Stepwise mutation of an antibody Fv against a DUF995 domain protein

The target is a DUF995 domain-containing protein from Roseobacteraceae: MQILNTVKWAAVAALMAGPILAQDQVWPDRDSDTLLSQSDLQDRLTGRTLVFFDGGTSAYKRDGTYQWTYAGGGDWHGMWRTMEGSVVCVDFITEVTRCDRIVESSDRLVVLTADGQRFPVKTTE

The starting Fv, numbered sequentially along each chain, is: VH: EVQLVESGGGLVQPGKSLKLSCEASGFTFILYDMHWVRQAPGRGLESVAYISMFGALKKYADAVKGRFTVSRDNAKNLLFLQMNILKSEDTAMYYCARGIFALAYWGQGTMVTVSS VL: DIQMTQSPSSLPASLGDRVTINCQASQDIDIAVNWYQQKPGKAPKLLIYYADILQDGVPSRFSGSGSGRDSSFTISSLESEDIGSYYCQQSKEAPFTFGPGTKLEIK

Backbone model:
């Protein structure tokens, strides 16, 4: 359920950051990684919470909202969307956008960050 | 290119205050957790302070709680460490570092010497 | 704060040796352990994160393992440029505390 048009709210960011950043981004892929199609990624994330080994969580809600929660408390909210190339982007309410690539590797989801790091998901709930 | 540049170190007397700065460039600063790490001469690494992205969550080492305050100015890409009631054991090289789970990027440090 | 211990504190070794450094946390940190190398006069360099993930650009002779409270770091075949100090660090909860360090020396 998306009441506000995320494209309008993030229009300036989308003109500069959106598909060009995702296409130009060098991700820390490995040969053993399996990229997900946009539709498969959507299906894998919708209604799910990714729990990381440090206890932080990413919740991808059915209404299109996103919530990041630190293990020590504190949470951040936004709107999530999938893109080609196994990429998910979050438009945070603070007007910044974060994109990550999510791949499958050795029967586990792994989040690949734009700054070159790999974060395996502990559990998906 | 990610760059972190610390400044504001120097010689200071015990009981006085000093404010360190770290200027960040080459990345979207607000999306990253930031850290202060120090190293006394000839000693090991010691975490000092942590600030989450956006700045809402802050954590401190026990040795500096109540004396040091970490803050960030996300519009200016600046990280700060306000150090009050300085003690001789605060003498160290102070590094600014970036990382959510691991500190992959470090500045070159700024030296703080607390001496009478 | 989570306390980290590290052994040995000093490690003399010969070129070509397999060397191992151990780290223990005061509580369960799962795989949230990182390893750094520091050369004299330089900022630390991240080598391994999340117990066994090799940082980009780090040679494959470096590796790590561990879970729970115990972790280890291994250099499979020691080279002369590996001289320096090595630190483990927990990243389960901030502040991300370091072990006391291991000084690796070529004998």
């Amino acid at each position: 359920m998306q009441i506000l048009n995320t494209v309008k709210w993030a229009a300036v960011a989308a003109l500069m950051a959106g598909p060009i950043l995702a296409q130009d981004q060098v991700w820390p892929d490995r040969d053993s990684d399996t990229l997900l199609s946009q539709s498969d990624l959507q299906d894998r994330l919708t209604g799910r919470t990714l729990v990381f080994f440090d206890g932080g969580t990413s919740a991808y809600k059915r209404d299109g909202t996103y919530q990041w929660t630190y293990a020590g408390g504190g949470d951040w909210h936004g709107m999530w969307r999938t893109m080609e190339g196994s990429v998910v982007c979050v438009d945070f309410i603070t007007e910044v956008t974060r994109c990550d690539r999510i791949v499958e590797s050795s029967d586990r989801l792994v989040v690949l960050t734009a700054d070159g790091q790999r974060f395996p998901v502990k559990t998906t709930e | 290119e990610v760059q972190l540049v610390e400044s504001g170190g120097g010689l200071v007397q015990p009981g006085k205050s000093l404010k360190l700065s770290c200027e960040a460039s080459g990345f979207t600063f607000i999306l990253y957790d930031m850290h202060w790490v120090r190293q006394a001469p000839g000693r090991g690494l010691e975490s000092v302070a942590y600030i989450s992205m956006f700045g809402a969550l802050k954590k401190y080492a026990d040795a500096v709680k109540g004396r040091f305050t970490v803050s960030r100015d996300n519009a200016k890409n600046l990280l700060f460490l306000q150090m009050n009631i300085l003690k001789s054991e605060d003498t160290a090289m102070y590094y600014c570092a970036r990382g959510i789970f691991a500190l992959a990027y470090w500045g070159q440090g700024t030296m703080v010497t607390v001496s009478s | 704060d989570i306390q980290m211990t590290q052994s040995p504190s000093s490690l003399p070794a010969s070129l070509g040796d397999r060397v191992t450094i151990n780290c223990q946390a005061s509580q369960d940190i799962d795989i949230a352990v990182n390893w750094y190398q520091q050369k004299p006069g330089k900022a630390p360099k991240l080598l391994i994160y999340y117990a066994d993930i090799l940082q980009d650009g780090v040679p494959s002779r470096f590796s790590g393992s561990g879970s729970g409270r115990d972790s280890s770091f291994t250099i499979s075949s020691l080279e002369s440029e590996d001289i320096g100090s090595y630190y483990c660090q927990q990243s389960k909860e901030a502040p991300f505390t370091f072990g006391p360090g291991t000084k690796l020396e070529i004998k």

Every structure and binding outcome described here comes from computation, not from experiment.

The first step pairs light-chain Tyr50Phe and Ile53Gly, both in CDR-L2, and the predicted affinity for the target is lower. Tyr50 rests against target Phe53, Phe119 and Pro120, whereas phenylalanine keeps only Phe119. Glycine has no side chain to replace Ile53 against target Arg118 and Pro120, and heavy-chain Tyr32 also loses target Asp115. The thinner packing probably explains the drop, and the starting Fv remains the parent sequence.

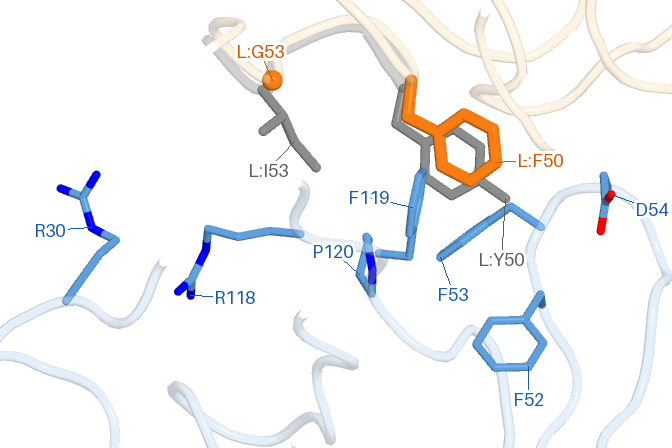
Light-chain Tyr50Phe and Ile53Gly near target Phe53, Arg118, Phe119 and Pro120, with old side chains gray, new ones orange and target residues blue. Each close-up shows one of several predicted models, with close polar atoms joined by dashes; the text counts only contacts that most of the models share.

Introduced into the parent sequence, heavy-chain Leu57Met and light-chain Lys92Arg produce essentially no net change in modelled binding. In CDR-H2, methionine settles against target Tyr70, which leucine only grazes. In CDR-L3, arginine keeps the positive charge beside target Asp54 and shifts a hydrogen bond from the backbone of target Phe53 to that of Asp54. Both mutations conserve the local chemistry, and neither is kept.

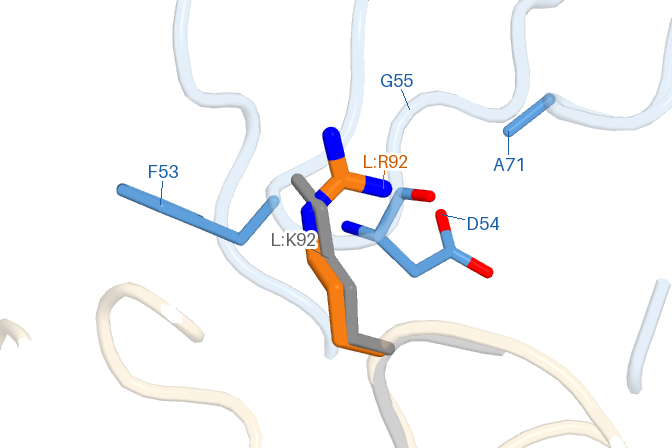
Light-chain Lys92Arg beside target Phe53 and Asp54.

The variant with heavy-chain Phe54Leu and Leu57Phe is predicted to bind less strongly. The Phe54 ring in CDR-H2 spans target Trp76, Phe92 and Thr94, but the smaller leucine reaches only Trp76. The new Phe57 lies over target Gly73 and Gly74. Other heavy-chain residues move onto Trp76, while heavy-chain Ala56 leaves it and light-chain Tyr49 loses target Phe119. The relocated ring seems not to compensate, so the parent sequence stands.

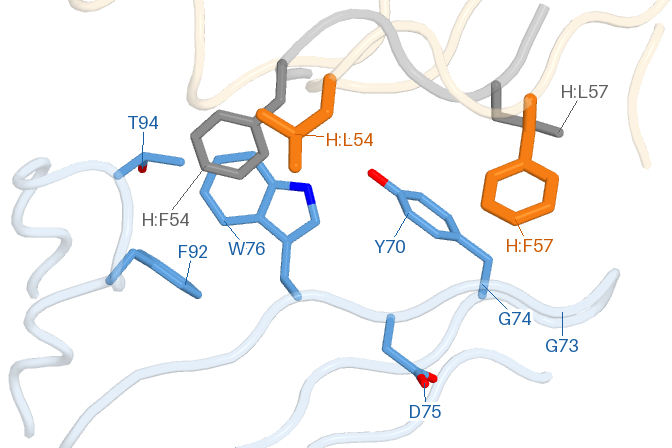
Heavy-chain Phe54Leu and Leu57Phe with target Gly73, Gly74, Trp76, Phe92 and Thr94.

Against the parent sequence, heavy-chain Phe101Arg is predicted to make the Fv a better binder. Phenylalanine at this CDR-H3 position touches target Asp54 and Phe119 but cannot answer the aspartate's charge. Arginine keeps both contacts, adds target Phe52 and forms a salt bridge with Asp54, although light-chain Lys92 no longer packs there. A long, positively charged side chain suits an acid flanked by aromatic rings, which likely accounts for the gain. Arg101 joins the parent sequence.

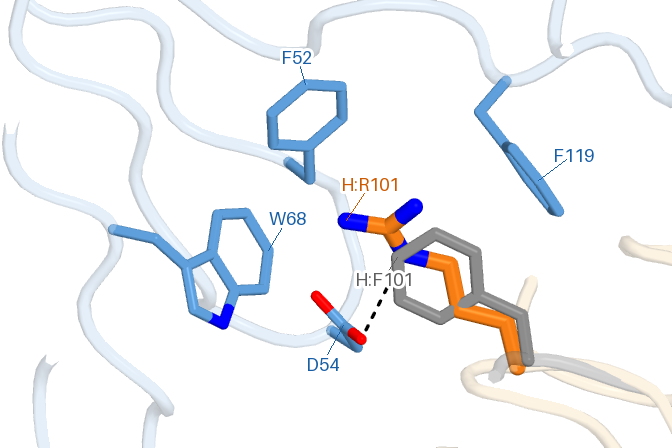
Heavy-chain Phe101Arg among target Phe52, Asp54 and Phe119.

Should heavy-chain Asp33Glu and Leu57Ile be adopted, the target is expected to be held more weakly. Asp33 in CDR-H1 hydrogen-bonds to target Tyr70. Glutamate, one carbon longer, still touches the tyrosine but loses the bond, suggesting that reach matters as well as charge. Ile57 gains contact with Tyr70, while light-chain Gln55 loses its hydrogen bond to target Gln117. The pair is set aside.

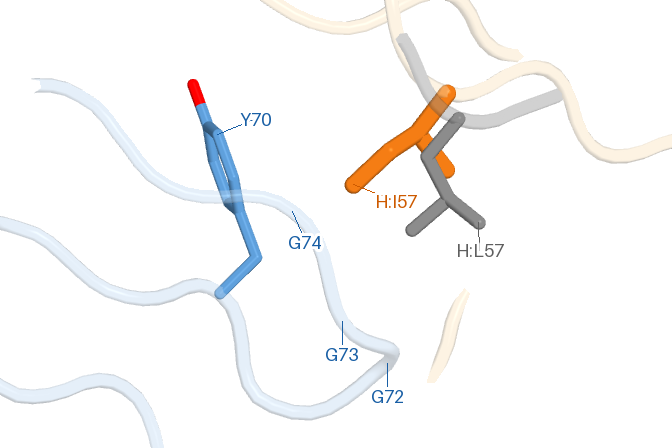
Heavy-chain Leu57Ile near target Tyr70, Gly72 and Gly73.

Taken together, heavy-chain Asp33Phe and Phe54Trp appear to disfavor binding strongly in the model. Phenylalanine cannot reproduce the hydrogen bond from Asp33 to target Tyr70, and tryptophan adds bulk where Phe54 meets target Trp76. Crowding is plausible, but the variant cannot be placed reliably on the target, so its contacts offer no explanation. The parent sequence is unchanged.

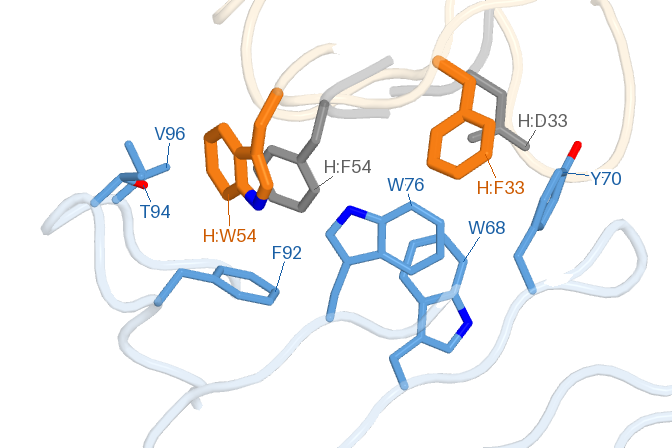
Heavy-chain Asp33Phe and Phe54Trp with target Tyr70 and Trp76.

After heavy-chain Ala56Ser and light-chain Ala32Leu, the computed affinity is higher. Neither alanine has a stable contact in the parent sequence. Ser56 in CDR-H2 only brushes target Gly74, while Leu32 in CDR-L1 reaches target Phe53 and Asp54. Heavy-chain Met53 loses target Trp68, and light-chain Lys92 loses its backbone hydrogen bond to Phe53. Filling space beside an aromatic ring is a plausible benefit, though the two mutations are not separated. Both are carried forward.

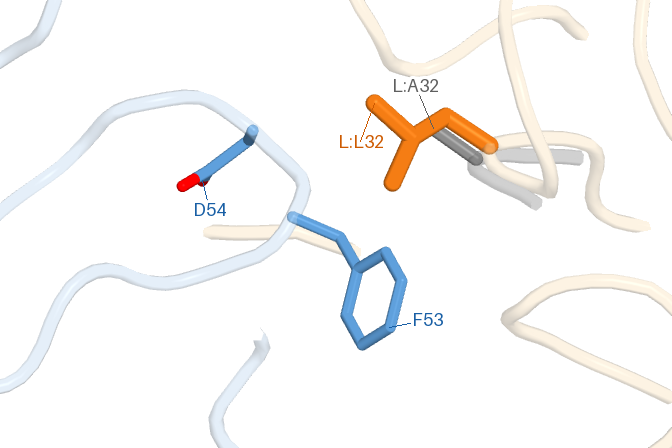
Light-chain Ala32Leu beside target Phe53 and Asp54.

Introduced alone into this new parent sequence, heavy-chain Leu57Ile leaves predicted binding about where it was. The side chain trades target Gly72 for Tyr70, and heavy-chain Ser56 picks up target Trp76. This tolerance points to Asp33Glu as the likelier cause of the earlier loss with Leu57Ile, although the background has since changed. Leu57 stays.

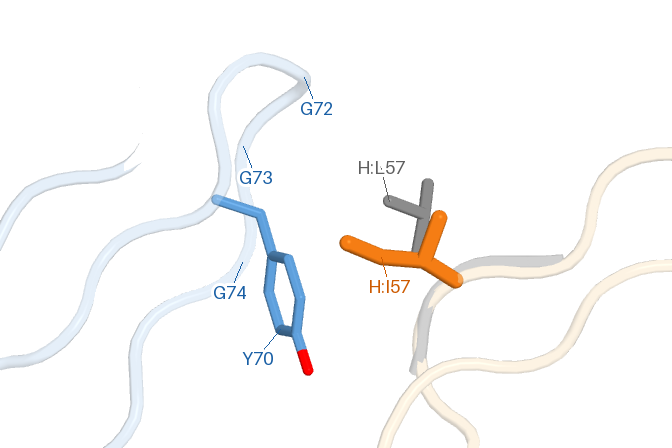
Heavy-chain Leu57Ile with target Tyr70 and Gly72.

The variant with heavy-chain Ile100Leu and Ala102Ile, both in CDR-H3, is predicted to bind more strongly. Position 100 remains peripheral, exchanging a glancing contact with target Arg98 for equally faint ones with Trp68 and Tyr70. Ala102 hardly reaches target Gln117, whereas isoleucine fits against both Gln117 and Phe119. That added nonpolar surface may outweigh light-chain Tyr50's loss of target Phe53. Both mutations enter the parent sequence.

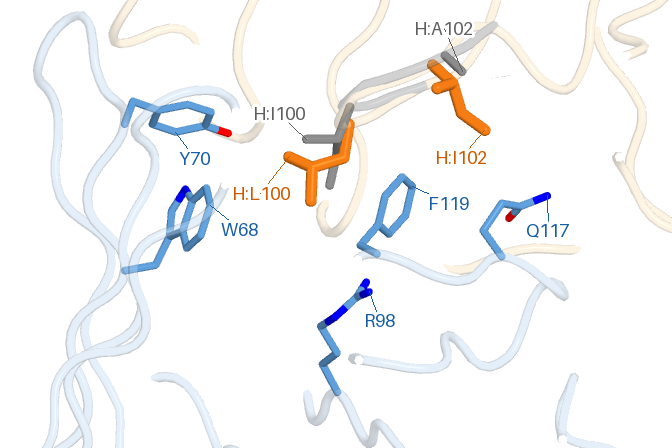
Heavy-chain Ile100Leu and Ala102Ile near target Trp68, Tyr70, Arg98, Gln117 and Phe119.

Against the parent sequence, heavy-chain Ile30Thr and light-chain Lys92Ile are predicted to leave a much poorer binder. Ile30 in CDR-H1 makes a hydrophobic contact with target Val96 that the smaller, polar threonine scarcely maintains. Ile92 gives up lysine's charge and its faint contact with target Asp54. Despite new light-chain packing on target Arg118 and Pro120, heavy-chain Arg101 loses target Phe52 and Phe119, and heavy-chain Met53 loses its backbone hydrogen bond to target Tyr70. The disturbance seems widespread, and neither mutation is retained.

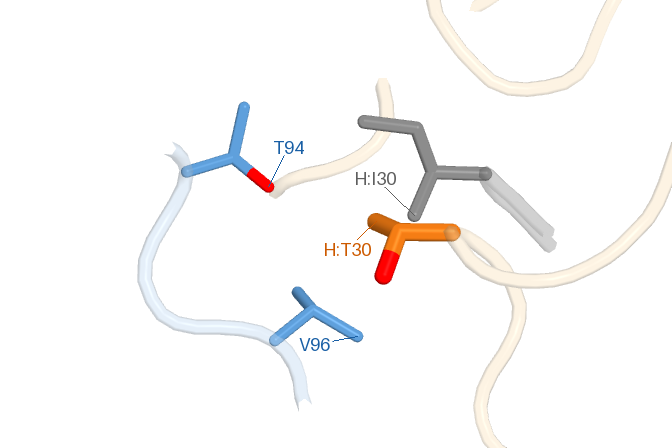
Heavy-chain Ile30Thr near target Thr94 and Val96.

Should light-chain Tyr49Leu be adopted, the model has the target held far more weakly. Although it belongs to the framework, Tyr49 lies against target Gln117 and Phe119 and hydrogen-bonds to the backbone of Arg118. Leucine, shorter and without a hydroxyl, keeps only Phe119. Light-chain Ile53 gains target Pro120, but light-chain Asp30 loses target Phe53. This strand of the target seems to need both packing and a polar partner, so Tyr49 stays.

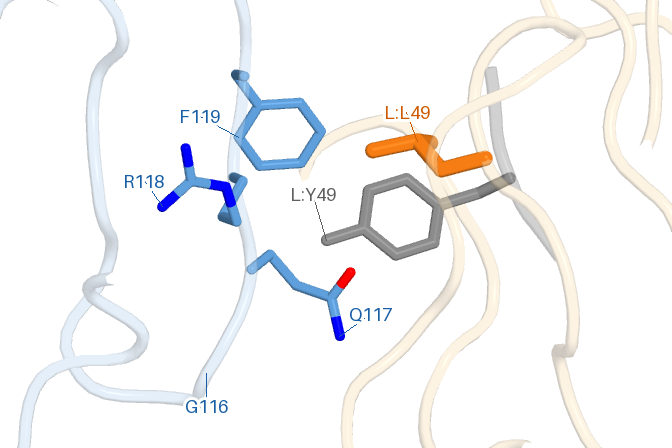
Light-chain Tyr49Leu along target Gln117, Arg118 and Phe119.

As a pair, heavy-chain Ile102Met and light-chain Tyr49Asp appear strongly unfavorable for predicted binding. Methionine preserves the contacts with target Gln117 and Phe119, but Asp49 only skims target Gln117 and Arg118, losing tyrosine's packing and hydrogen bond. A few contacts form elsewhere, while heavy-chain Arg101 loses target Phe52. Given the leucine result, removing Tyr49 is the likelier cause, and polarity alone seems no substitute. The pair is dropped.

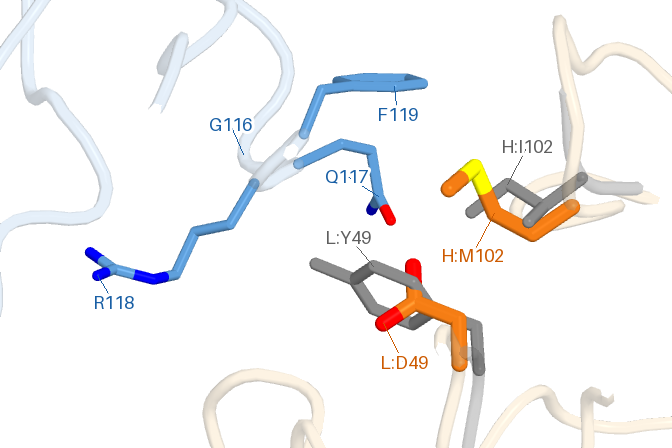
Light-chain Tyr49Asp and heavy-chain Ile102Met beside target Gln117, Arg118 and Phe119.

After heavy-chain Ile102Ala and light-chain Leu32Ala, the modelled affinity is lower. Ala102 lets go of target Phe119 and hardly touches Gln117, while Ala32 reaches neither target Phe53 nor Asp54. Light-chain Tyr50, Ile53 and Lys92 recover earlier contacts, apparently too little to compensate. This double reversion supports the two larger side chains jointly, without ranking them, and both remain.

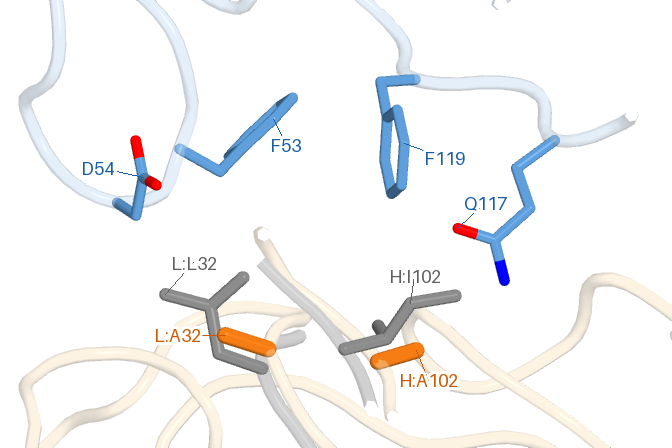
Heavy-chain Ile102Ala and light-chain Leu32Ala with target Phe53, Asp54, Gln117 and Phe119.

Introduced into the parent sequence, light-chain Lys92Leu produces a predicted loss in binding. Both side chains merely graze target Asp54. Heavy-chain Leu57 loses target Gly72, but new contacts form elsewhere, so packing does not readily explain the result. A positive charge near Asp54 may help, which would fit the arginine variant being tolerated and the isoleucine variant faring badly. Lys92 is kept.

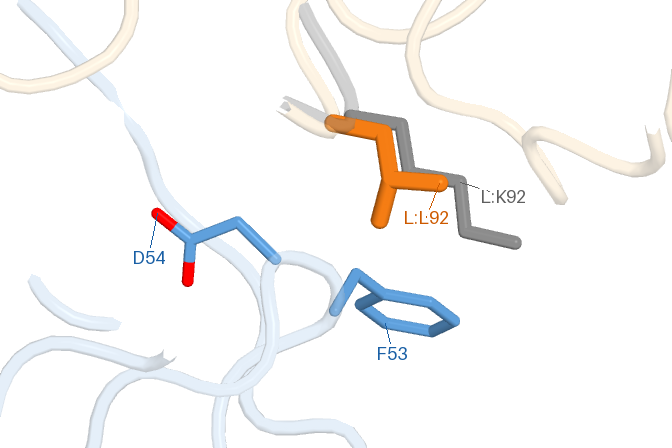
Light-chain Lys92Leu near target Phe53 and Asp54.

The variant with heavy-chain Arg101His and Ile102Ala is expected to bind less strongly. Histidine, shorter and mostly uncharged at neutral pH, still touches target Asp54 and Phe119, but it replaces the salt bridge with a hydrogen bond and misses target Phe52. Ala102 again gives up the packing on target Gln117 and Phe119. Either loss could contribute, and the parent sequence stands.

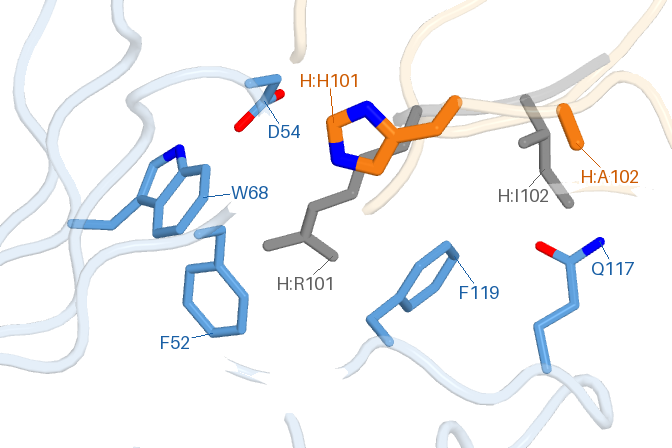
Heavy-chain Arg101His and Ile102Ala among target Phe52, Asp54, Gln117 and Phe119.

Against the parent sequence, heavy-chain Met53Val and Ser56His are predicted to leave binding about unchanged. Valine retains this CDR-H2 position's packing on target Tyr70 and Trp76, along with the hydrogen bond to Tyr70, which uses the binder's backbone. Where serine only brushes target Gly74, His56 meets Tyr70 and hydrogen-bonds to the backbone of Gly73. Heavy-chain Arg98's lost packing on target Asp115 may offset this. Neither mutation is adopted.

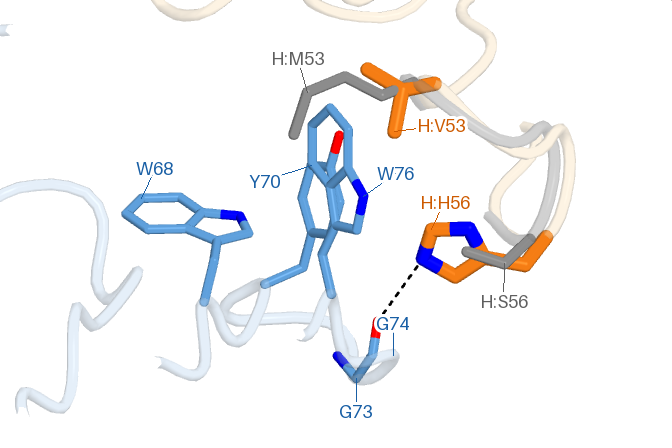
Heavy-chain Met53Val and Ser56His near target Tyr70, Gly73, Gly74 and Trp76.

The best design carries heavy-chain Ala56Ser, Ile100Leu, Phe101Arg and Ala102Ile with light-chain Ala32Leu. It is predicted to bind far better than the starting Fv, with a confidently modelled interface.

Its sequence is: VH: EVQLVESGGGLVQPGKSLKLSCEASGFTFILYDMHWVRQAPGRGLESVAYISMFGSLKKYADAVKGRFTVSRDNAKNLLFLQMNILKSEDTAMYYCARGLRILAYWGQGTMVTVSS VL: DIQMTQSPSSLPASLGDRVTINCQASQDIDILVNWYQQKPGKAPKLLIYYADILQDGVPSRFSGSGSGRDSSFTISSLESEDIGSYYCQQSKEAPFTFGPGTKLEIK

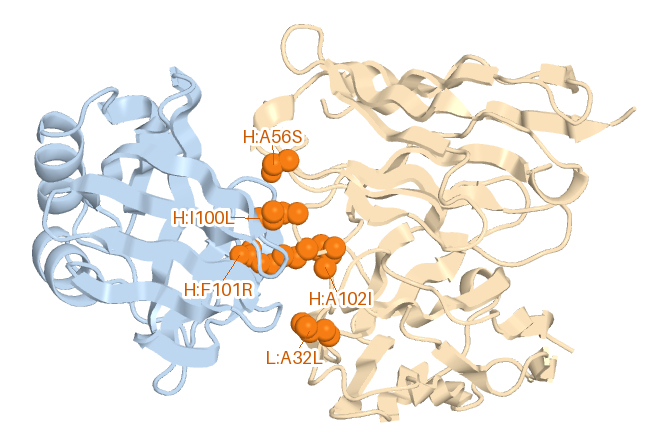
The whole final complex, with the target pale blue, the Fv pale orange and the side chains that differ from the start as orange spheres.

The predictions favor a binder that covers this target's aromatic residues and supplies well-placed polar partners between them. The clearest preferences are arginine at heavy-chain 101, pairing with target Asp54 beside Phe52 and Phe119, and tyrosine at light-chain 49, packing along target Gln117 and Phe119 while bonding to the Arg118 backbone. Sizeable aliphatic side chains at heavy-chain 102 and light-chain 32 are jointly favored over alanine, and light-chain 92 seems to prefer a positive charge.

On evidence from paired mutations, the predictions also favor keeping heavy-chain Asp33 for its hydrogen bond to target Tyr70, heavy-chain Ile30 and Phe54 against target Val96 and Trp76, and light-chain Tyr50 and Ile53 near target Pro120. Salt bridges from heavy-chain Arg98 to target Asp115 and from light-chain Asp30 to target Lys122 are modelled but never tested by mutation. Heavy-chain 53, 56 and 57 tolerate some variation without a predicted gain. The changes to avoid, by these predictions, are replacing light-chain Tyr49 with a smaller residue, making light-chain 92 hydrophobic, trimming side chains that cover the target's rings, and putting bulkier aromatics at heavy-chain 33 and 54 together.